Design review of a nanobody against a YafQ family toxin

The starting design is a nanobody (VHH) of 124 residues that finds no dependable position on its target, a bacterial YafQ family toxin from a type II toxin-antitoxin system. Every structure here is a computed model, and every binding outcome is a prediction drawn from such models rather than a measurement.

Target sequence: MLKPEFTGQFKKDYKRAVKRGCKPEKLEEVITLLCEEKPLPEKFRDHQLQNSRNYKGMRECHIEPDWLLIYRIEAERLVLELIRTGTHSDLF

Starting nanobody: QVKLEESGGGSVQTGGSLRLTCAASGRTSSLKEMGWFRQAPGKEREFVSGIDLKDGTTGYADSVKGRFTISRDNAKNTVDLQMNSLKPEDTAIYYCAAGAIPGTDFGEEYFSYWGQGTQVTVSS

Structure prediction before any mutation:
């Protein structure tokens, strides 16, 4: 089971998302599945960000169509690192 | 997917003590914060105490500081609230709450899981 780690920027992103009316339980469902190393359902459109200057080697999924989660798995440390969350315009 | 069960509520006289326990079950591995809220008749639910499950940082409402102590047992997925020097104004339904995001300053809106509540009654 992976251990989640939260960056300072992710915490700011999360607070902003909640203030905008995003439901925390939807993000928490995805984090739980990732920590358990279970496949994400296809609706979350999980994929690697290979061409991103700022997110190279990281993964992205969609909590909602315009609510993104950017994360990285550090397999040697058994860590799920939570990098950013928000709309596409917030993060790119 | 996470269930919270409170226990330890009851009736005591002013100056008495009670210890509440909240047990978390289900998919608890992502939980980062747990805490206690309370709601007295005719009032809004208010924060009582919270604890960060990783580093043990605690928070308390001003009205309970020095009288209540929150503690955790990560192996059992429990948190306890030791309530000393109880007053009639502590009478309320006490709710356990949990969330998966740390560093929220224990804001009620960041807690996604809630227990059913346990009654605490403090008589004169």
């Amino acid at each position: 089971m992976l251990k989640p780690e939260f960056t300072g920027q992710f915490k700011k992103d999360y607070k902003r998302a909640v203030k905008r009316g995003c439901k925390p339980e939807k993000l928490e469902e995805v984090i739980t599945l990732l920590c358990e190393e279970k496949p994400l359902p296809e609706k979350f459109r999980d994929h690697q960000l290979q061409n991103s200057r700022n997110y190279k080697g990281m993964r992205e999924c969609h909590i909602e169509p315009d609510w993104l989660l950017i994360y990285r798995i550090e397999a040697e440390r058994l860590v799920l690192e939570l990098i950013r969350t928000g709309t596409h315009s917030d993060l790119f | 997917q996470v269930k919270l069960e409170e226990s330890g509520g009851g009736s005591v006289q002013t100056g008495g003590s009670l210890r509440l326990t909240c047990a978390a079950s289900g998919r608890t591995s992502s939980l980062k914060e747990m805490g206690w809220f309370r709601q007295a008749p005719g009032k809004e639910r208010e924060f009582v105490s919270g604890i960060d499950l990783k580093d043990g940082t605690t928070g308390y409402a001003d009205s309970v500081k020095g009288r209540f102590t929150i503690s955790r047992d990560n192996a059992k997925n429990t948190v306890d609230l030791q309530m000393n020097s109880l007053k009639p104004e502590d009478t309320a339904i006490y709710y356990c709450a949990a969330g998966a995001i740390p560093g929220t300053d224990f804001g009620e809106e960041y807690f996604s899981y809630w227990g059913q509540g346990t009654q605490v009654t403090v008589s004169s």

Residues are numbered sequentially along each chain, without an antibody numbering scheme. All mutations are in the nanobody, and each candidate is built from and compared with the working design, the highest-ranked sequence up to that point.

The first candidate, Ser29Glu/Tyr110Lys/Tyr113Trp, ranks lower than the starting design. It adds an acid to CDR1, and in CDR3 it trades one tyrosine for a flexible base and another for a larger ring. Neither sequence docks convincingly, so there are no contacts to explain the difference.

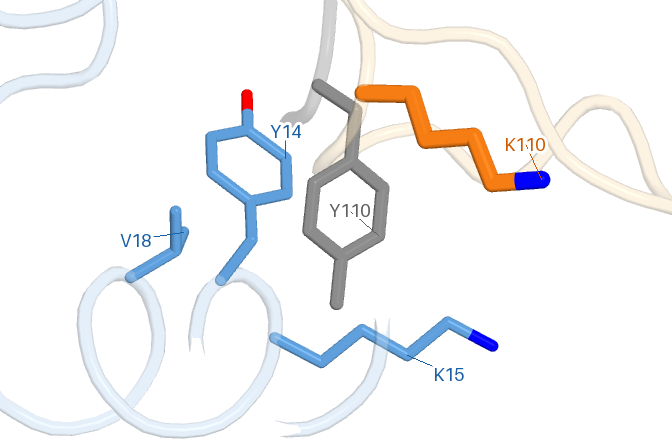
Tyr110Lys is shown with target Tyr14, Lys15 and Val18, with the old side chain gray, the new one orange and the target's residues blue, as in all the close-ups. These views use one predicted model apiece and draw its polar contacts as dashes; the discussion ignores those that don't recur across predictions.

Glu109Arg/Tyr113Ser ranks far higher and becomes the working design. The nanobody now has a defined place on the toxin. In CDR3, Arg109 lies against target Val18 and Lys19, while Ser113 makes no lasting contact. Arginine's long hydrocarbon stem may suit these helix side chains, and no salt bridge is involved. The mutations arrive together, so this comparison cannot divide the credit.

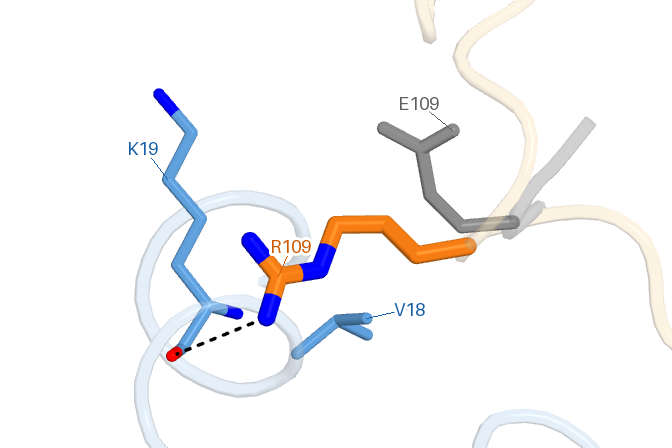
Glu109Arg is shown with target Val18 and Lys19.

Ser30Leu, in CDR1, ranks higher again and is carried forward. The serine had no consistent partner, whereas the leucine reaches target Pro4, Thr32 and Cys35, where a strand and a helix come together. These residues offer a largely nonpolar surface, and covering it with a hydrophobic side chain is the likely source of the gain.

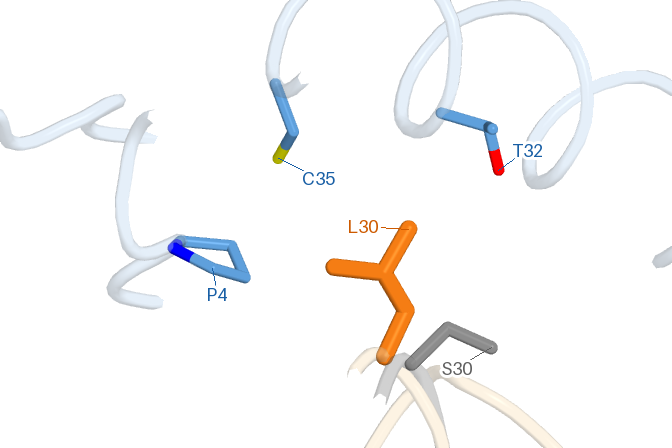
Ser30Leu is shown with target Pro4, Thr32 and Cys35.

With Leu30Ser/Lys32Gln/Ser113Tyr the design ranks lower. Ser30 gives up the leucine's packing and only grazes target Thr32. In CDR1, Gln32 rests on target Phe6 as the lysine did. The restored Tyr113 brushes target Glu28, and the binder's Ile101 gains contact with target Ile31. Losing the leucine fits the decline, though the other mutations may contribute.

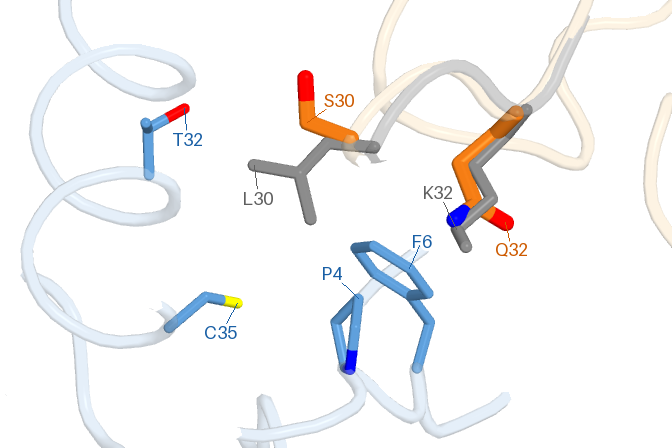
Leu30Ser and Lys32Gln are shown with target Pro4, Phe6, Thr32 and Cys35.

Arg27Asn/Ile101His/Ser112Arg ranks far lower, and its placement on the toxin becomes uncertain. In the working design, Arg27 of CDR1 forms a salt bridge with target Glu36 and lies against target Thr32, though close to the like charge of target Lys38. In CDR3, Ile101 contacts target Phe6, Tyr14 and Glu28, while Ser112 sits against target Glu25 and hydrogen-bonds to Glu28. Removing a charge pair, putting a polar ring among aromatics and enlarging a small residue could each be costly.

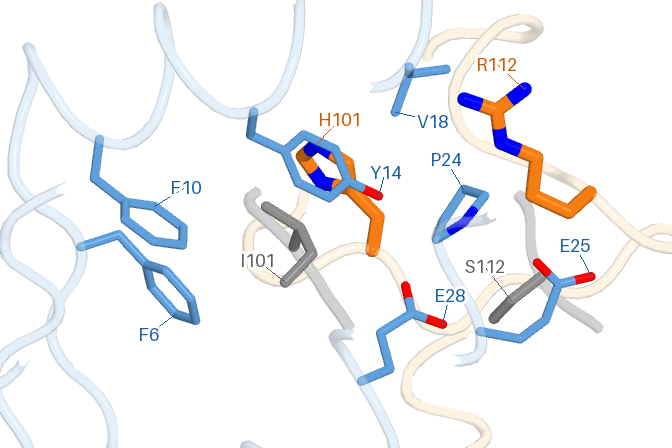
Ile101His and Ser112Arg are shown with target Phe6, Phe10, Tyr14, Val18, Pro24, Glu25 and Glu28.

Ser113Tyr on its own ranks lower. Where the serine had no regular contact, the tyrosine skims target Glu28, and Ile101 again picks up target Ile31. The contacts do not explain the decline. The comparison does show that serine is preferred to tyrosine here, perhaps through an effect on how CDR3 sits.

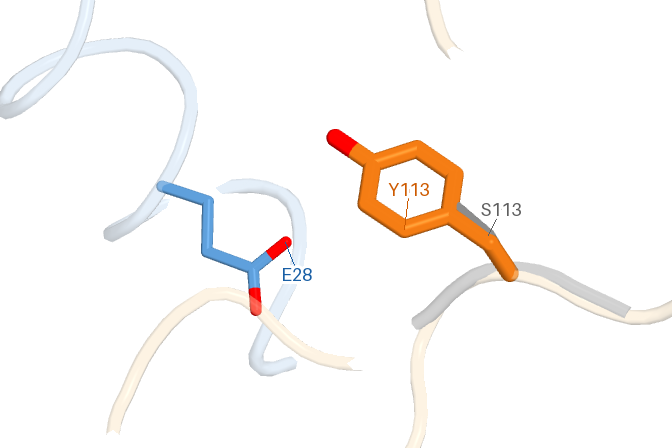
Ser113Tyr is shown with target Glu28.

A single mutation in CDR3, Pro102Leu, ranks far lower. The proline lies against target Phe6, and the leucine holds no stable contact with the toxin. Arg109 also loses target Lys19, although Ile101 gains target Ile31 and Ser112 gains target Pro24. Proline restricts the backbone as well as offering a nonpolar ring, so it may maintain a loop shape that leucine cannot.

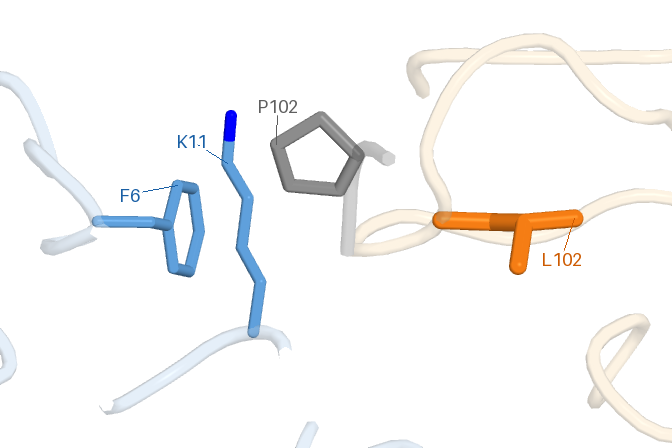
Pro102Leu is shown with target Phe6 and Lys11.

Pro102Gln/Asp105Glu/Tyr110Met also ranks far lower, with no reliable docking. Besides removing the proline, it lengthens the CDR3 acid that forms a salt bridge with target Lys15, and replaces the ring that covers target Tyr14, Lys15 and Val18. Given the previous candidate, losing the proline might be enough, but the effects cannot be separated.

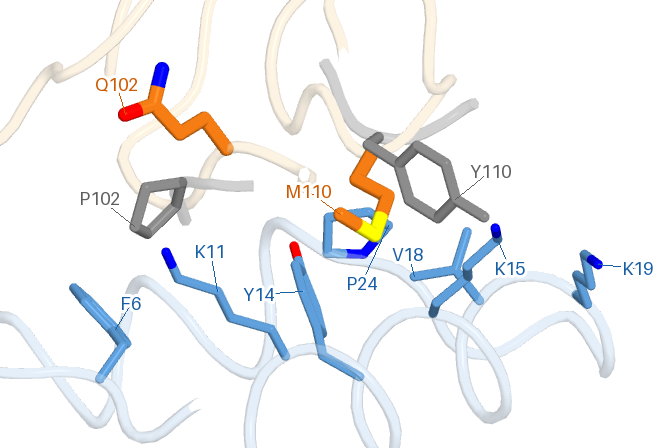
Tyr110Met and Pro102Gln are shown with target Phe6, Lys11, Tyr14, Lys15, Val18, Lys19 and Pro24.

The candidate carrying Leu30Tyr/Thr104Arg/Ser112Tyr ranks far lower and has no settled binding position. All three side chains grow. Leu30 had fitted against target Pro4, Thr32 and Cys35, Thr104 in CDR3 had lightly touched target Tyr14 and Lys15, and Ser112 had bonded to target Glu28. Crowding is plausible, as is repulsion between Arg104 and target Lys15.

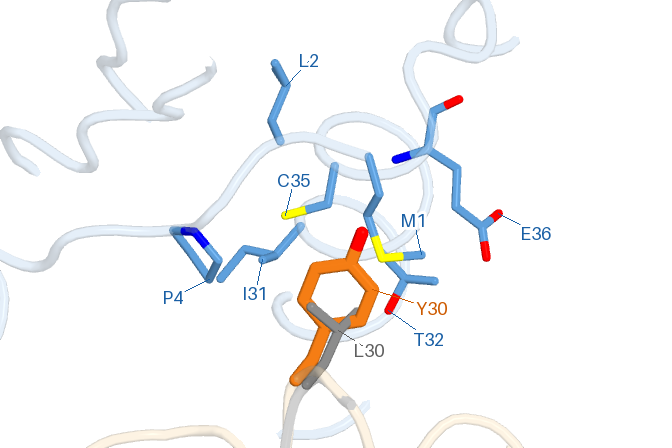
Leu30Tyr is shown with target Met1, Leu2, Pro4, Ile31, Thr32, Cys35 and Glu36, with the variant laid onto the earlier design's pose.

Asp105Glu/Tyr110Lys ranks lower. Glu105 preserves the salt bridge with target Lys15. Lys110 contacts target Tyr14 and makes a backbone hydrogen bond to it, but no longer covers Lys15 or Val18 as the tyrosine did. Elsewhere, Arg27 loses target Thr32 and Arg109 loses target Lys19, while Pro102 and Thr104 gain target Lys11 and Ile101 gains target Ile31. With the charge pair intact, the missing ring is the likelier cause.

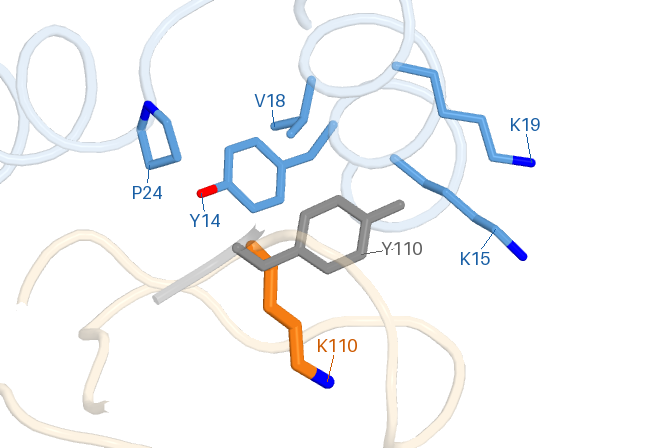
Tyr110Lys is shown with target Tyr14, Lys15, Val18, Lys19 and Pro24.

Pro102Leu/Gly103Leu/Ser112Ala ranks far lower, and the model cannot place it with confidence. It repeats the costly proline substitution, adds bulk at a CDR3 glycine that only just met target Lys11 and Lys15, and removes the Ser112 hydroxyl. Since Pro102Leu causes a large drop alone, this says little about the other two mutations.

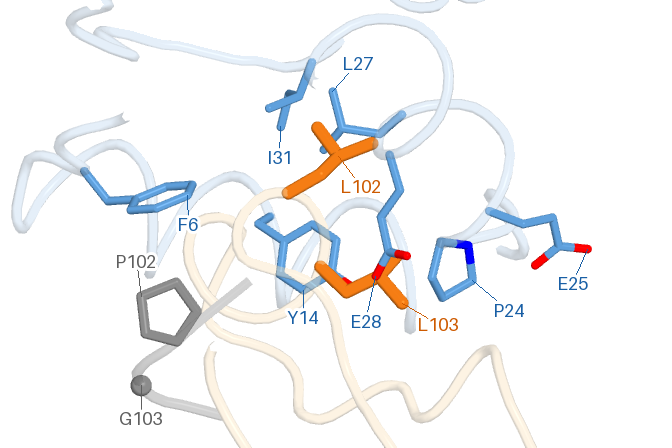
Pro102Leu and Gly103Leu are shown with target Phe6, Tyr14, Pro24, Glu25, Leu27, Glu28 and Ile31, with the variant laid onto the earlier design's pose.

For Ser29Pro/Ser112Asn, the result is a far lower rank. Pro29 makes firmer contact with target Met1 than the serine did. Asn112 keeps the hydrogen bond to target Glu28 and packs against that residue in place of Glu25. Meanwhile Leu30 loses target Pro4 and Arg109 loses target Lys19. Either a stiffer CDR1 or a larger residue at 112 could shift the fit, though these modest changes do not fully explain so large a drop.

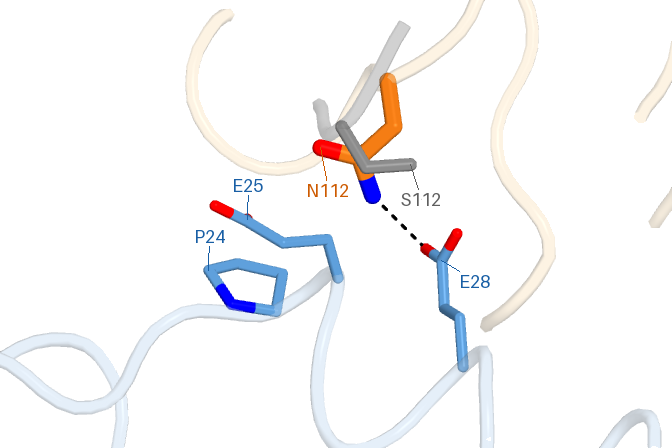
Ser112Asn is shown with target Pro24, Glu25 and Glu28.

Tyr110Gln alone ranks far lower. Like the lysine tried here, glutamine contacts target Tyr14 and makes a backbone hydrogen bond to it, but leaves Lys15 and Val18 uncovered. Arg109 again loses target Lys19. Arg27 moves away from target Lys38, and Ile101, Pro102 and Ser112 gain target Ile31, Lys11 and Pro24 respectively, without making up the loss. The broad tyrosine ring appears to span this helix face better than a slender polar chain. Why this candidate falls further than the lysine-containing one is unclear.

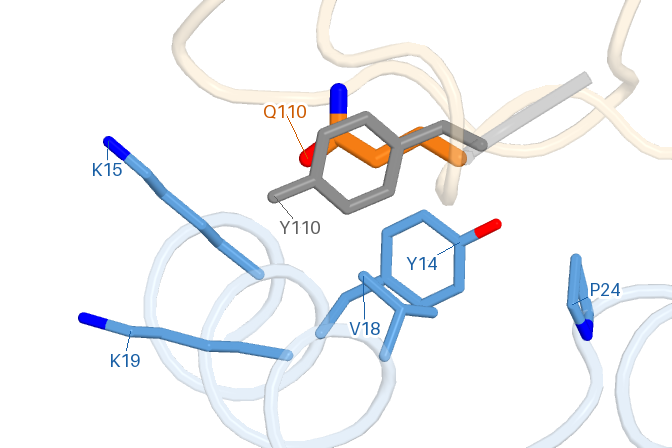
Tyr110Gln is shown with target Tyr14, Lys15, Val18, Lys19 and Pro24.

Tested by itself, Ser112Arg ranks far lower and leaves the nanobody without a clear position. The serine sits against target Glu25 and bonds to Glu28, so a positive charge might look like a natural match. The result suggests that there is too little room for arginine, whatever its attraction to those acids.

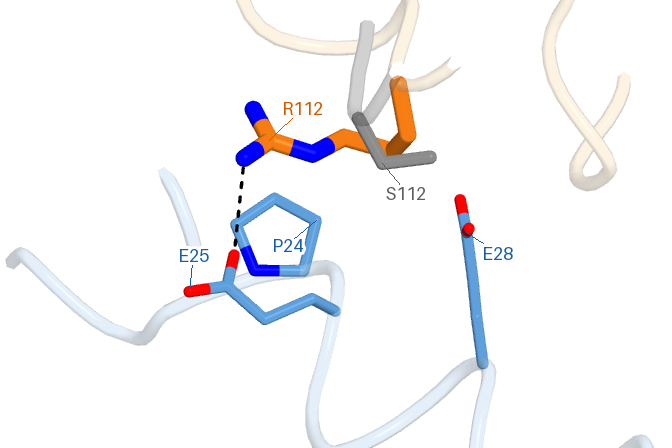
Ser112Arg is shown with target Pro24, Glu25 and Glu28.

Lys32Gln/Ala100Lys/Ser112Ala ranks higher and becomes the working design. Gln32 keeps the contact with target Phe6. In CDR3, Lys100 retains the alanine's packing and backbone hydrogen bond with target Glu28, and adds a hydrogen bond to target Thr32. Ala112 gives up the serine's bond but nestles against target Pro24, Glu25 and Glu28. Ile101 exchanges target Phe6 for Phe10 and Ile31, and Arg27 now packs against its salt-bridge partner, target Glu36. The added bond and the close fit of alanine are both plausible contributors, but none of the three mutations is isolated.

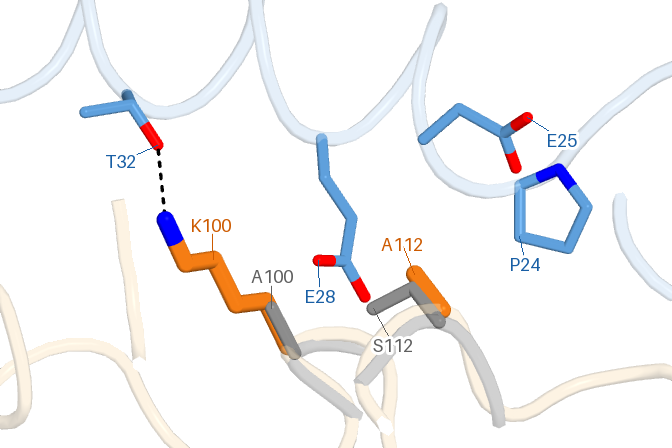
Ser112Ala and Ala100Lys are shown with target Pro24, Glu25, Glu28 and Thr32.

Ile101Val/Arg109Lys ranks about level with the working design and is not adopted. Ile101 by now contacts target Phe10, Tyr14, Leu27, Glu28 and Ile31, whereas the shorter valine touches Phe6 and Tyr14. Lys109 lies on target Val18 and Lys19 just as arginine does. Both substitutions preserve the character of the side chain, which may be why the pair is tolerated despite the valine's smaller reach.

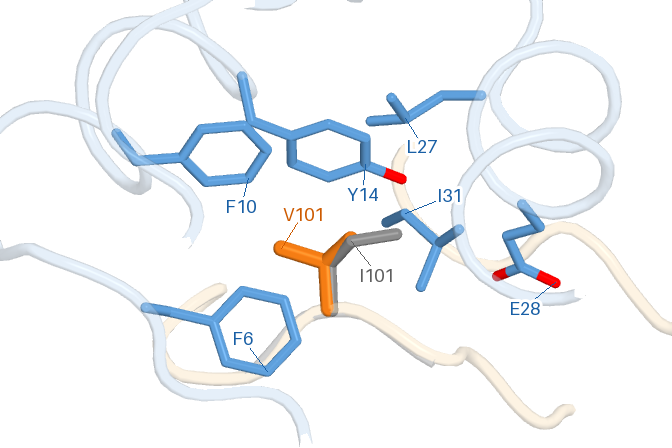
Ile101Val is shown with target Phe6, Phe10, Tyr14, Leu27, Glu28 and Ile31.

Gly99Glu/Ile101Phe ranks far lower, and no trustworthy complex emerges. Gly99, in CDR3, had just touched target Glu28, so a glutamate there could bring both bulk and a repelling charge. Phenylalanine may also be too large or rigid for the space that isoleucine fills between the target's helices. Either could be responsible.

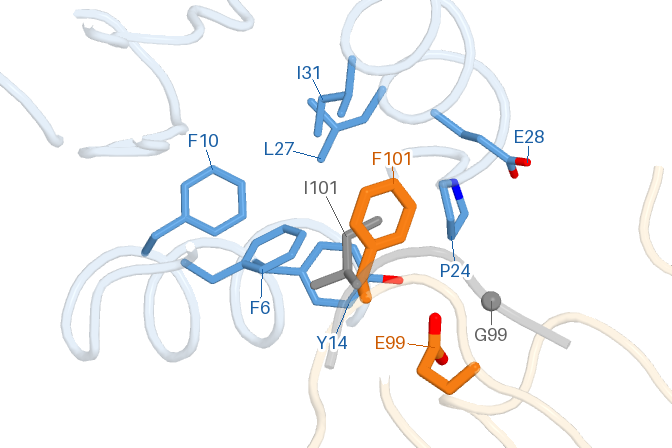
Ile101Phe and Gly99Glu are shown with target Phe6, Phe10, Tyr14, Pro24, Leu27, Glu28 and Ile31.

Pro102Thr ranks far lower as a single mutation, and the nanobody loses its defined placement. Threonine is close to proline in size but lacks the ring that lay on target Phe6. Together with the leucine and glutamine results, this points to a need for proline's particular shape and backbone constraint.

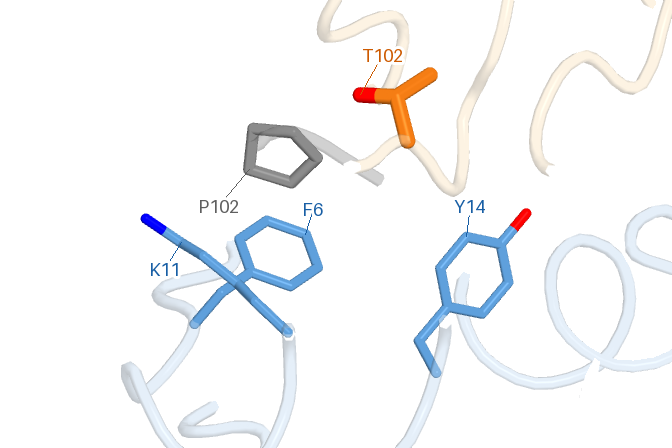
Pro102Thr is shown with target Phe6, Lys11 and Tyr14, with the variant laid onto the earlier design's pose.

Ser29Leu/Leu30Gly/Tyr110Gly ranks far lower. Leu29 packs on target Met1, which the serine only brushed, but Gly30 abandons the leucine's contacts with target Met1, Pro4, Thr32 and Cys35. Gly110 keeps the backbone hydrogen bond to target Tyr14 while losing all of the ring's packing. Pro102 gains target Lys11, but Arg27, Ile101 and Arg109 lose packing on target Glu36, Phe10 and Lys19 respectively. Stripping away both Leu30 and Tyr110 probably outweighs the small gains.

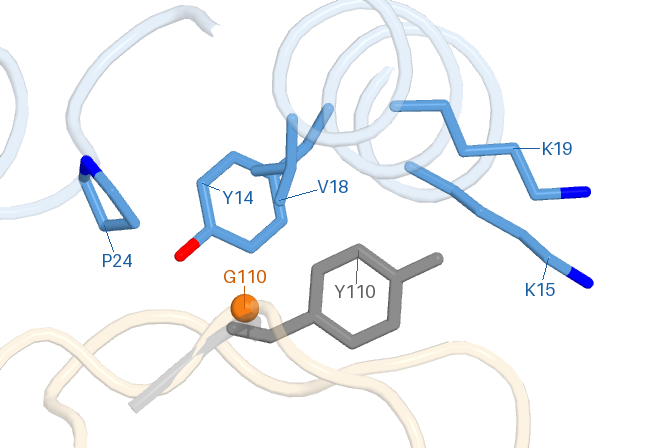
Tyr110Gly is shown with target Tyr14, Lys15, Val18, Lys19 and Pro24.

The best design overall is the working design that followed Lys32Gln/Ala100Lys/Ser112Ala. It ranks far higher than the start, has a confidently predicted interface, and differs from the start by Ser30Leu/Lys32Gln/Ala100Lys/Glu109Arg/Ser112Ala/Tyr113Ser.

Final nanobody: QVKLEESGGGSVQTGGSLRLTCAASGRTSLLQEMGWFRQAPGKEREFVSGIDLKDGTTGYADSVKGRFTISRDNAKNTVDLQMNSLKPEDTAIYYCAAGKIPGTDFGERYFASWGQGTQVTVSS

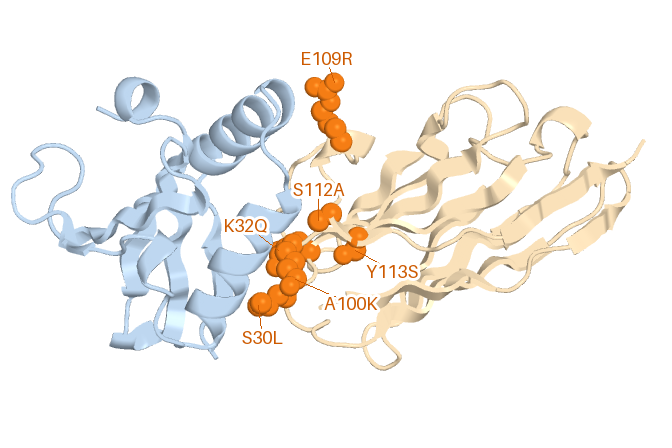
The whole final complex is shown with the target in pale blue, the binder in pale orange and the side chains that differ from the start as orange spheres.

On this target, the predictions favor a binder that lays CDR3 across the helices bearing target Tyr14 and Glu28, while CDR1 covers the patch around target Pro4, Thr32 and Cys35. Single mutations give the clearest support for leucine at binder position 30 on that patch, proline at 102 against target Phe6, and tyrosine at 110 across target Tyr14, Lys15 and Val18. They also favor serine over tyrosine at 113, although the serine has no steady contact with the toxin.

The other preferences rest on combined mutations and modeled contacts. Binder position 101 suits a branched aliphatic residue, isoleucine or valine, next to target Tyr14. Position 109 accepts arginine or lysine along target Val18 and Lys19, and position 112 suits a small residue, alanine or serine, beside target Glu25 and Glu28. Polar interactions complete the interface: binder Arg27 pairs with target Glu36, an acid at 105 pairs with target Lys15, and Lys100 bonds to target Glu28 and Thr32. At binder position 32, either lysine or glutamine can rest on target Phe6.

The predictions argue against replacing Pro102, shrinking Leu30, trading the Tyr110 ring for a slender side chain, or putting a large residue at 112, even one of complementary charge. Rings at 101 and added bulk at 99, 103 or 104 appear only in combinations that rank far lower, so they warrant caution but are not individually ruled out. New contacts at the edges of the site, such as those with target Met1 or Lys11, do not compensate in these models for losing the central packing.